# Substitutions in a nanobody against nickel superoxide dismutase

Our target was a nickel superoxide dismutase from the bacterial candidate phyla: MIRIIERLIGEPRTVYAHCDIPCGIYKTQPSLTAAETVEMMTQKILALPIDGTPQEVLQARNSFVRMVMVKEEHAELCKRELLILWTDYFKPEHLKQFPDLHEKVWAATKLCSKNKREVNLDAAKELKAAVSEIADIFEKTHEAEHSH

Our starting binder was this nanobody: EVQLLESGGGLVQAGDSLRLSCAASGRTSSIIVDGWFRQAPGKEREFVAAIQRIGGRTYYADSVKGRFTISRDNAKNTVYLQMNSLKPEDTAIYYCAAITTLLSITVRREEYYDYWGQGTQVTVSS

Predicted starting complex, target first:
Amino acid sequence: MIRIIERLIGEPRTVYAHCDIPCGIYKTQPSLTAAETVEMMTQKILALPIDGTPQEVLQARNSFVRMVMVKEEHAELCKRELLILWTDYFKPEHLKQFPDLHEKVWAATKLCSKNKREVNLDAAKELKAAVSEIADIFEKTHEAEHSH
Amino acid sequence: EVQLLESGGGLVQAGDSLRLSCAASGRTSSIIVDGWFRQAPGKEREFVAAIQRIGGRTYYADSVKGRFTISRDNAKNTVYLQMNSLKPEDTAIYYCAAITTLLSITVRREEYYDYWGQGTQVTVSS
Repeated sequence: MIRIIERLIGEPRTVYAHCDIPCGIYKTQPSLTAAETVEMMTQKILALPIDGTPQEVLQARNSFVRMVMVKEEHAELCKRELLILWTDYFKPEHLKQFPDLHEKVWAATKLCSKNKREVNLDAAKELKAAVSEIADIFEKTHEAEHSH
Repeated sequence: EVQLLESGGGLVQAGDSLRLSCAASGRTSSIIVDGWFRQAPGKEREFVAAIQRIGGRTYYADSVKGRFTISRDNAKNTVYLQMNSLKPEDTAIYYCAAITTLLSITVRREEYYDYWGQGTQVTVSS
């Protein structure tokens, strides 16, 4: 199948992942920032005016749609960045140190999906916490590799 | 679920002040709006005031604007209605209520409120 979505080289959007460069290129900040954005959009949606002048209501409706779109996009980005770490950075030896890693990644990606479907501040906070736990595991595995 | 419990009602004289409280328990994190409604004998229940949990925006019925103040204590999960300059026409059963559904297009209609307290009587004598 021709990869017609790729605007550059004939490879799919995963060209970045195909480089498999040493651990120095993998980062947790993209997933952390995305989860933070999901929570922020959830808060902003819940703070929008519900009632007011016709002009205020129209503006609030426009803002609502824009905030939902940003929340959707960043929940998906968060999931994608977690999966890249899970498949491309984490290795079998890391699972010996952190035997619940797969369970944690699976749960975090399910929370990404939940945050797409719902405007739920508790769910957004749970996502941030879940991503932070995975980021902590990354840091510990990264530190261990560089200590010797 | 959400449970709401009003308190602070009573008998007062015209011109007096009274503060109503509404304590929320259960899944209180699902609440988007806290509201107060009232029902006088023989009348339909009417909107009094509302406050958004996030951002703190407040809404008032014209008949109480300037006299009543809605506020919230997040730590206690309690909503207050401070009622000043009370009039005999303020006599009613006061209900606290909560909206948990984001699709509300106004805070002023009781149909959007998912949970209700049992009510507290406020009687204002002349």

The site comprised target residues Q43, L46, A47, F64 and D122 in helices, and L48 through D51 and V119 in loops. Numbering runs sequentially along each chain, with no antibody scheme applied.

All structures and outcomes here were computed, so real binding may differ. Each design was built on the best so far, the template, and compared with it. Substitutions always refer to the nanobody.

## Q52K and R57N

We began in CDR2, where Q52 hydrogen-bonded to the backbone of target L46 and L48 and rested against I50, while R57 lay on target P49. Here Q52K and R57N were examined, and predicted binding was greatly diminished. No reliable complex emerged. Lysine cannot reproduce an amide's hydrogen bonding, and asparagine has less reach than arginine, so either could have been responsible.

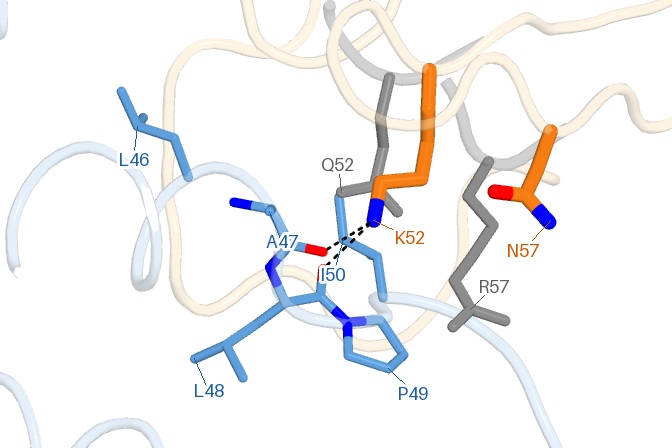
Q52K and R57N beside target L46 to I50, with old side chains gray, new ones orange and target residues blue. Only one of the repeated predictions is pictured each time, with dashes for its possible hydrogen bonds; the text counts only contacts that most of the models share.

## R57F and Y59W

R57 covered target P49, and its CDR2 neighbor Y59 hydrogen-bonded to the I50 backbone while leaning on D51. As for R57F with Y59W, the binder ended up binding far worse in the prediction. Its position on the target was uncertain. Tryptophan lacks tyrosine's hydroxyl, and the larger rings may have crowded this loop.

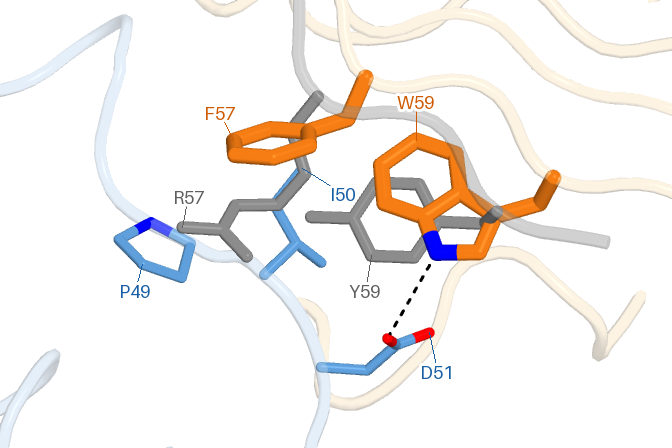
R57F and Y59W near target P49, I50 and D51.

## I54V and S104A

I54 in CDR2 sat against target Q43, L46 and A47, while S104 in CDR3 grazed I50. When we introduced I54V and S104A, we saw tighter predicted binding. Both residues kept their contacts, which left the gain unexplained. Each was slightly smaller than its predecessor, and alanine shed a polar hydroxyl near a hydrophobic residue. This design became the template.

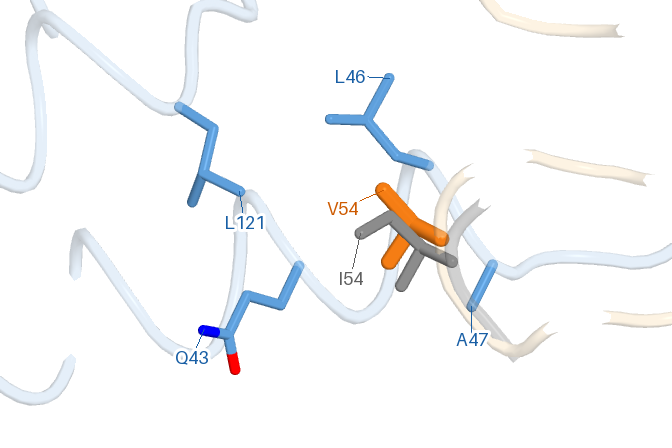
I54V with target Q43, L46, A47 and L121.

## R57L and T106N

Here R57L and T106N were examined, replacing the arginine on target P49 and a CDR3 threonine that hydrogen-bonded to target D51. Modelled binding was diminished. Leucine still covered P49, and binder Q52 gained a bond to the I50 backbone, but N106 only brushed I50 and D51. Losing the bond to the aspartate was a plausible cost.

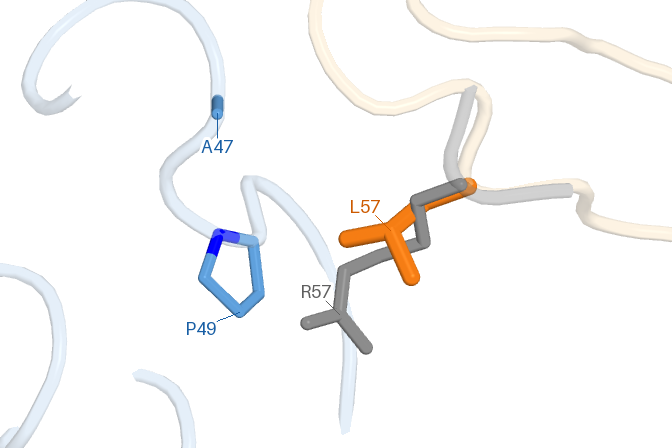
R57L near target A47 and P49.

## S29Q and V107P

In this template, S29 of CDR1 only skimmed target D122. V107 of CDR3 lay against target I50 and bonded to D51 through its backbone. As for S29Q with V107P, the binder was expected to bind far worse.

Q29 stayed peripheral. Proline touched I50 and D51, but it has no backbone NH to donate, and that hydrogen bond disappeared. Binder Q52 also left I50. A new backbone bond between T106 and target I50 apparently could not compensate.

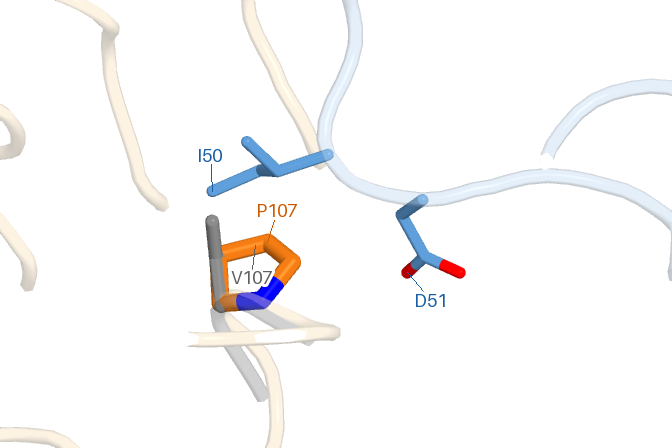
V107P beside target I50 and D51.

## V54A and R108W

V54 contacted target Q43, L46 and A47, and R108 in CDR3 formed a salt bridge with target D51. When we introduced V54A and R108W, we saw far looser predicted binding, with no dependable placement of the nanobody. Removing both hydrophobic bulk and a complementary charge may have been too much.

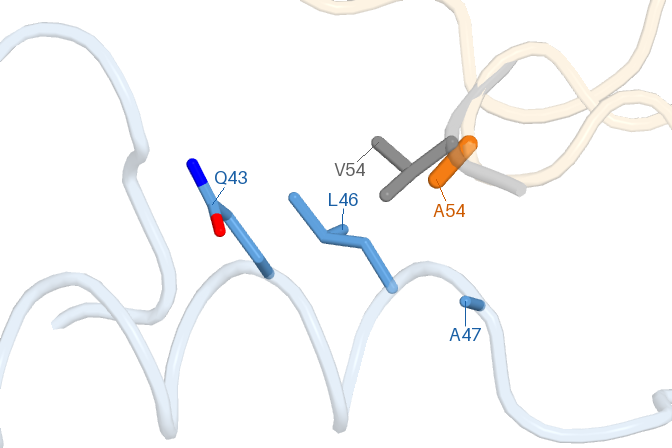
V54A facing target Q43, L46 and A47.

## V33I and A104S

Here V33I in CDR1 and A104S in CDR3 were examined, at positions that each lightly touched target I50. Predicted binding was diminished. I33 pressed more fully against I50 and S104 remained marginal, while binder V54 lost target Q43. The larger isoleucine may have shifted the binder, or the restored serine may have undone the earlier gain.

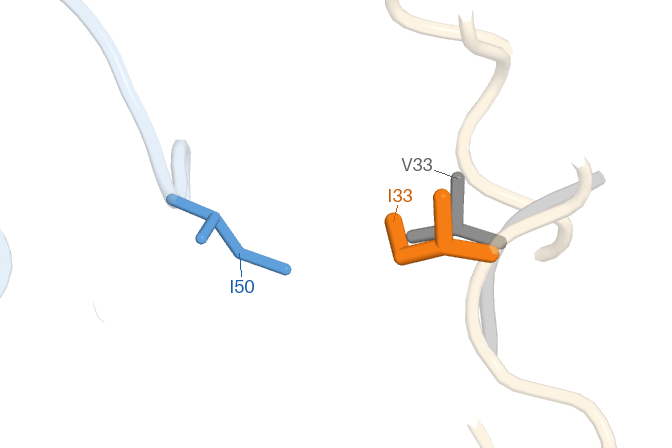
V33I next to target I50.

## Q52E and Y59R

Q52 bonded to the backbone of target L46 and L48, and Y59 to that of I50. As for Q52E with Y59R, the computed binding ended up far worse, and the model could not settle on a complex. Glutamate resembles glutamine in shape but normally cannot donate hydrogen bonds to backbone carbonyls. Arginine, meanwhile, removed the ring that had rested on target D51.

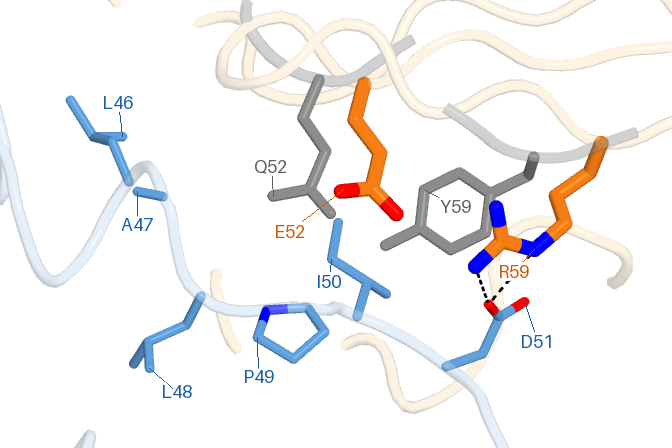
Q52E and Y59R along target L46 to D51.

## V54S and V107T

These valines met different patches, V54 touching target Q43, L46 and A47, and V107 touching I50 and D51. When we introduced V54S and V107T, we saw much looser binding in the model. Serine lost Q43. Threonine kept the backbone bond to D51 and even added another hydrogen bond to it. I would infer that the extra bond could not repay the loss of nonpolar surface beside L46 and I50.

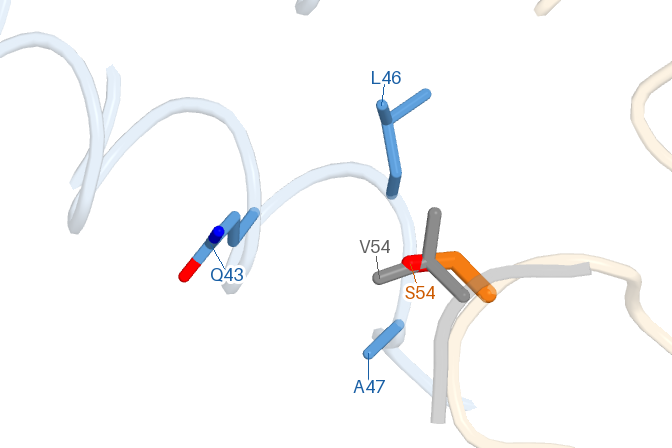
V54S with target Q43, L46 and A47.

## R57W and T106Y

Here R57W and T106Y were examined, in place of the residues that covered target P49 and bonded to D51. Predicted binding was sharply diminished.

Yet new hydrogen bonds appeared: W57, still on P49, reached the target's A47 backbone, Y106 reached R61, and Q52 reached the I50 backbone. The bond from 106 to D51 was gone, as was V54's contact with Q43. Those original contacts seemed to matter more than their replacements.

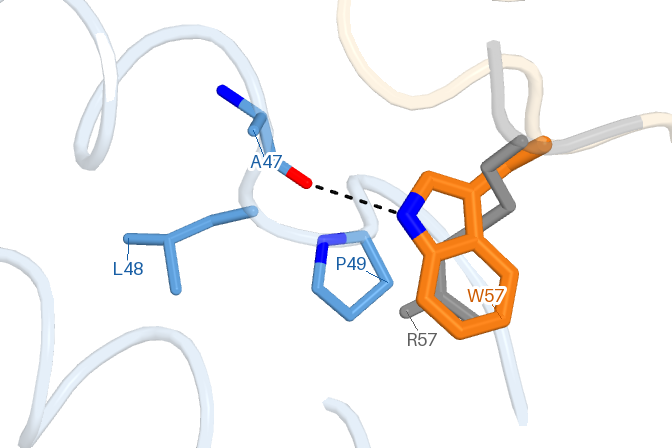
R57W beside target A47, L48 and P49.

## L103G and T106S

In CDR3, L103 had no lasting target contact, while T106 bonded to target D51. As for L103G with T106S, the binder was predicted to bind about as well as before. Glycine stayed clear of the target, and serine preserved the bond that asparagine and tyrosine had lost. This suggested that a short hydroxyl side chain was what 106 needed. We kept the existing template.

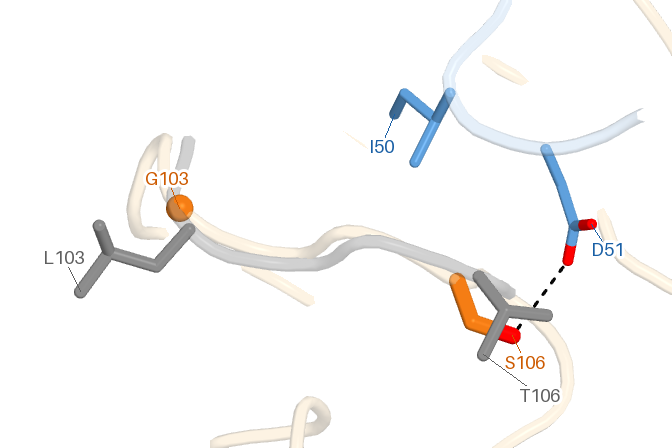
T106S and L103G, shown with target I50 and D51.

## V54I and I99L

V54 lay on target Q43, L46 and A47, whereas I99 in CDR3 made no persistent contact. When we introduced V54I and I99L, we saw steady predicted binding, and the template stayed. The contacts were unchanged, so either branched hydrophobic residue seemed to suit 54. That hinted that S104A had supplied the earlier gain, although no design isolated it.

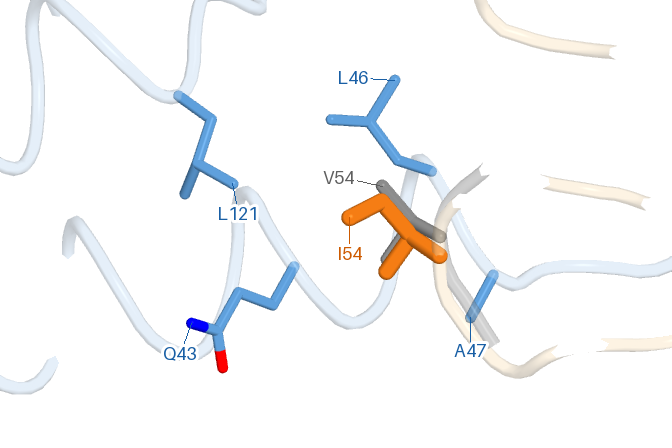
V54I with target Q43, L46, A47 and L121.

## D34T and I105P

Here D34T and I105P were examined. D34 in CDR1 had no regular target contact, and I105 in CDR3 only grazed target I50 and R61. Predicted binding was enhanced.

T34 stayed off the target and P105 just brushed I50, but binder L103 now settled against target F64. Proline may have stiffened CDR3 in a favorable shape, or removing the aspartate's charge may have helped the loops sit together. Both substitutions entered the template.

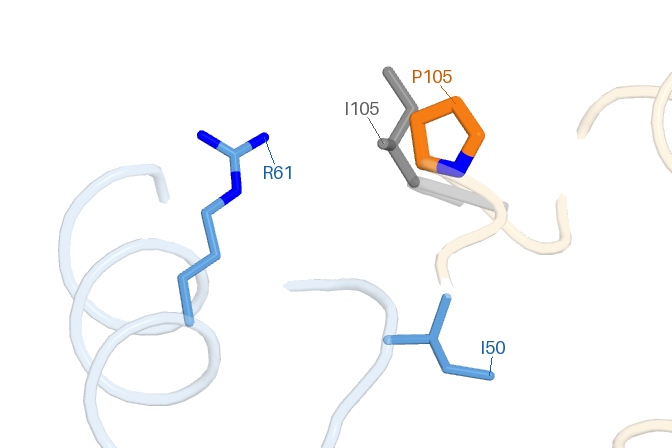
I105P near target I50 and R61.

## S29G and V54A

In the new template, S29 hydrogen-bonded to target D122, and V54 still met Q43, L46 and A47. As for S29G with V54A, the binder ended up binding far worse in the model. Glycine lost D122, and alanine, like serine before it, fell short of Q43. Both losses may have contributed, and 54 again seemed to need at least valine's bulk.

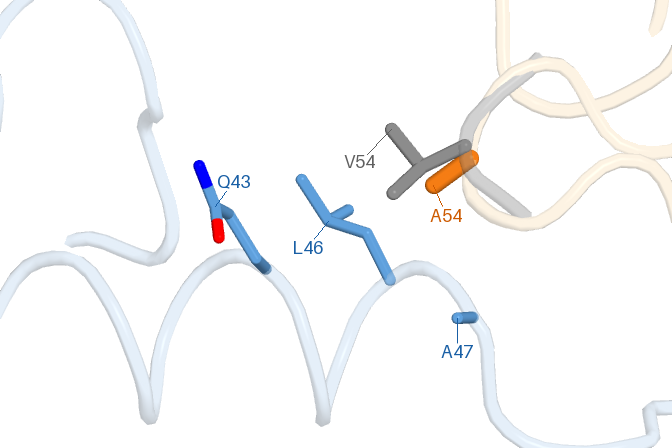
V54A opposite target Q43, L46 and A47.

## Y59I and R108I

Y59 bonded to the target's I50 backbone, and R108 paired with D51. When we introduced Y59I and R108I, we saw looser predicted binding. I59 touched I50 and D51 without a hydrogen bond, and I108 left the target. The bonds from binder S29, T106 and V107 vanished too. V33, Q52 and L102 gained packing against target I50, A47 and I45, respectively, but this apparently could not replace the polar network.

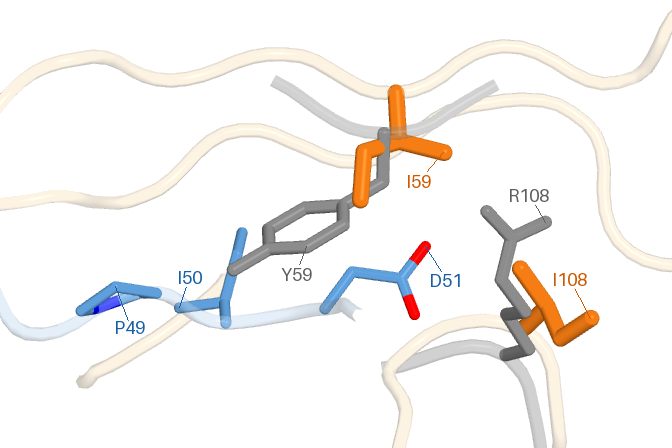
Y59I and R108I around target P49, I50 and D51.

## R57K and V107Y

Here R57K and V107Y were examined, where arginine had covered target P49 and valine had met I50 and bonded to D51. Expected binding was greatly diminished. K57 kept P49 and Y107 kept I50, but the backbone bond to D51 broke. Binder Y59 lost its bond to I50, and Q52 slipped off I50 while gaining a bond to the A47 backbone. The bulky tyrosine may have displaced its neighbors.

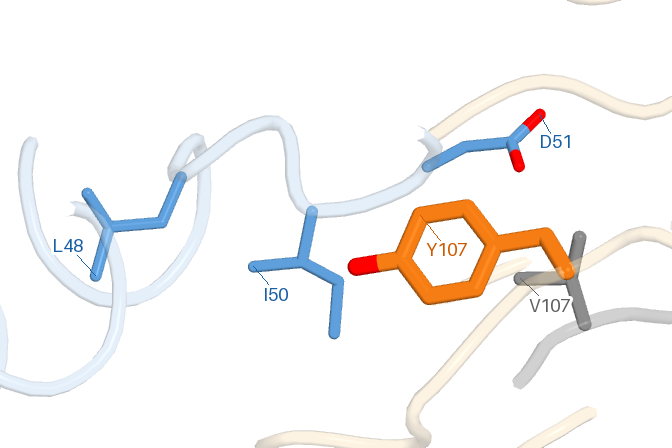
V107Y with target L48, I50 and D51.

## Y59M and L102K

Y59 engaged target I50 and D51, while L102 in CDR3 rested on target V119. As for Y59M with L102K, the binder was predicted to bind far worse. Methionine only skimmed D51, and lysine abandoned V119, a nonpolar partner poorly suited to a charge. Binder Q52 and R57 found new bonds to the I50 and D51 backbone, respectively, evidently without making up the loss.

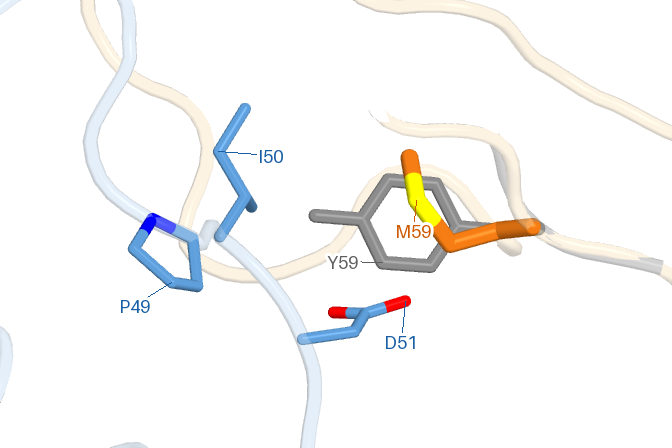
Y59M near target P49, I50 and D51.

## The final design

The best design overall carried D34T, I54V, S104A and I105P: EVQLLESGGGLVQAGDSLRLSCAASGRTSSIIVTGWFRQAPGKEREFVAAIQRVGGRTYYADSVKGRFTISRDNAKNTVYLQMNSLKPEDTAIYYCAAITTLLAPTVRREEYYDYWGQGTQVTVSS

Its predicted binding was far better than that of the starting nanobody, though confidence in the interface was only moderate.

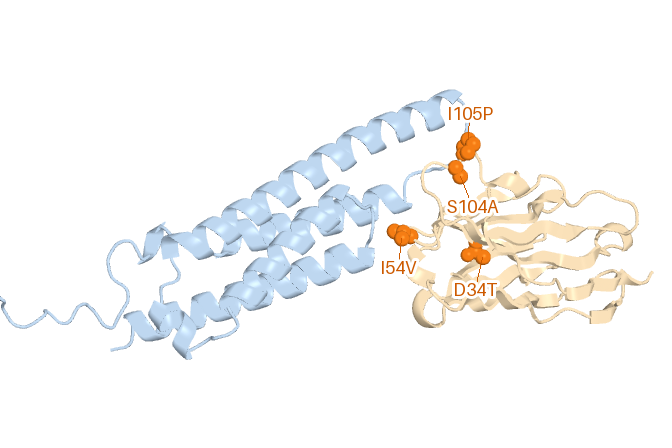
The final complex, with the target pale blue, the binder pale orange and side chains that differ from the start as orange spheres.

## What this target wants from a binder

The predictions favored a close hold on the target's L46 to D51 stretch, although paired substitutions made each position's share an inference. In CDR2, that meant glutamine at 52 and tyrosine at 59 bonding to the target backbone, valine or isoleucine at 54, and arginine at 57 over P49.

Around target D51, they favored threonine or serine at 106, valine with its backbone NH at 107, and a positive arginine at 108. At the edges, binder S29 met D122, L102 met V119, and L103 met F64. The gains came with substitutions that kept these core contacts, including alanine at 104, proline at 105 and threonine at 34.

The predictions argued against charge at 52 or 102, alanine or serine at 54, replacing R57 or Y59, and bulky rings at 106 to 108. Above all, they disfavored giving up the D51 network or the Q43 contact in exchange for new hydrogen bonds elsewhere.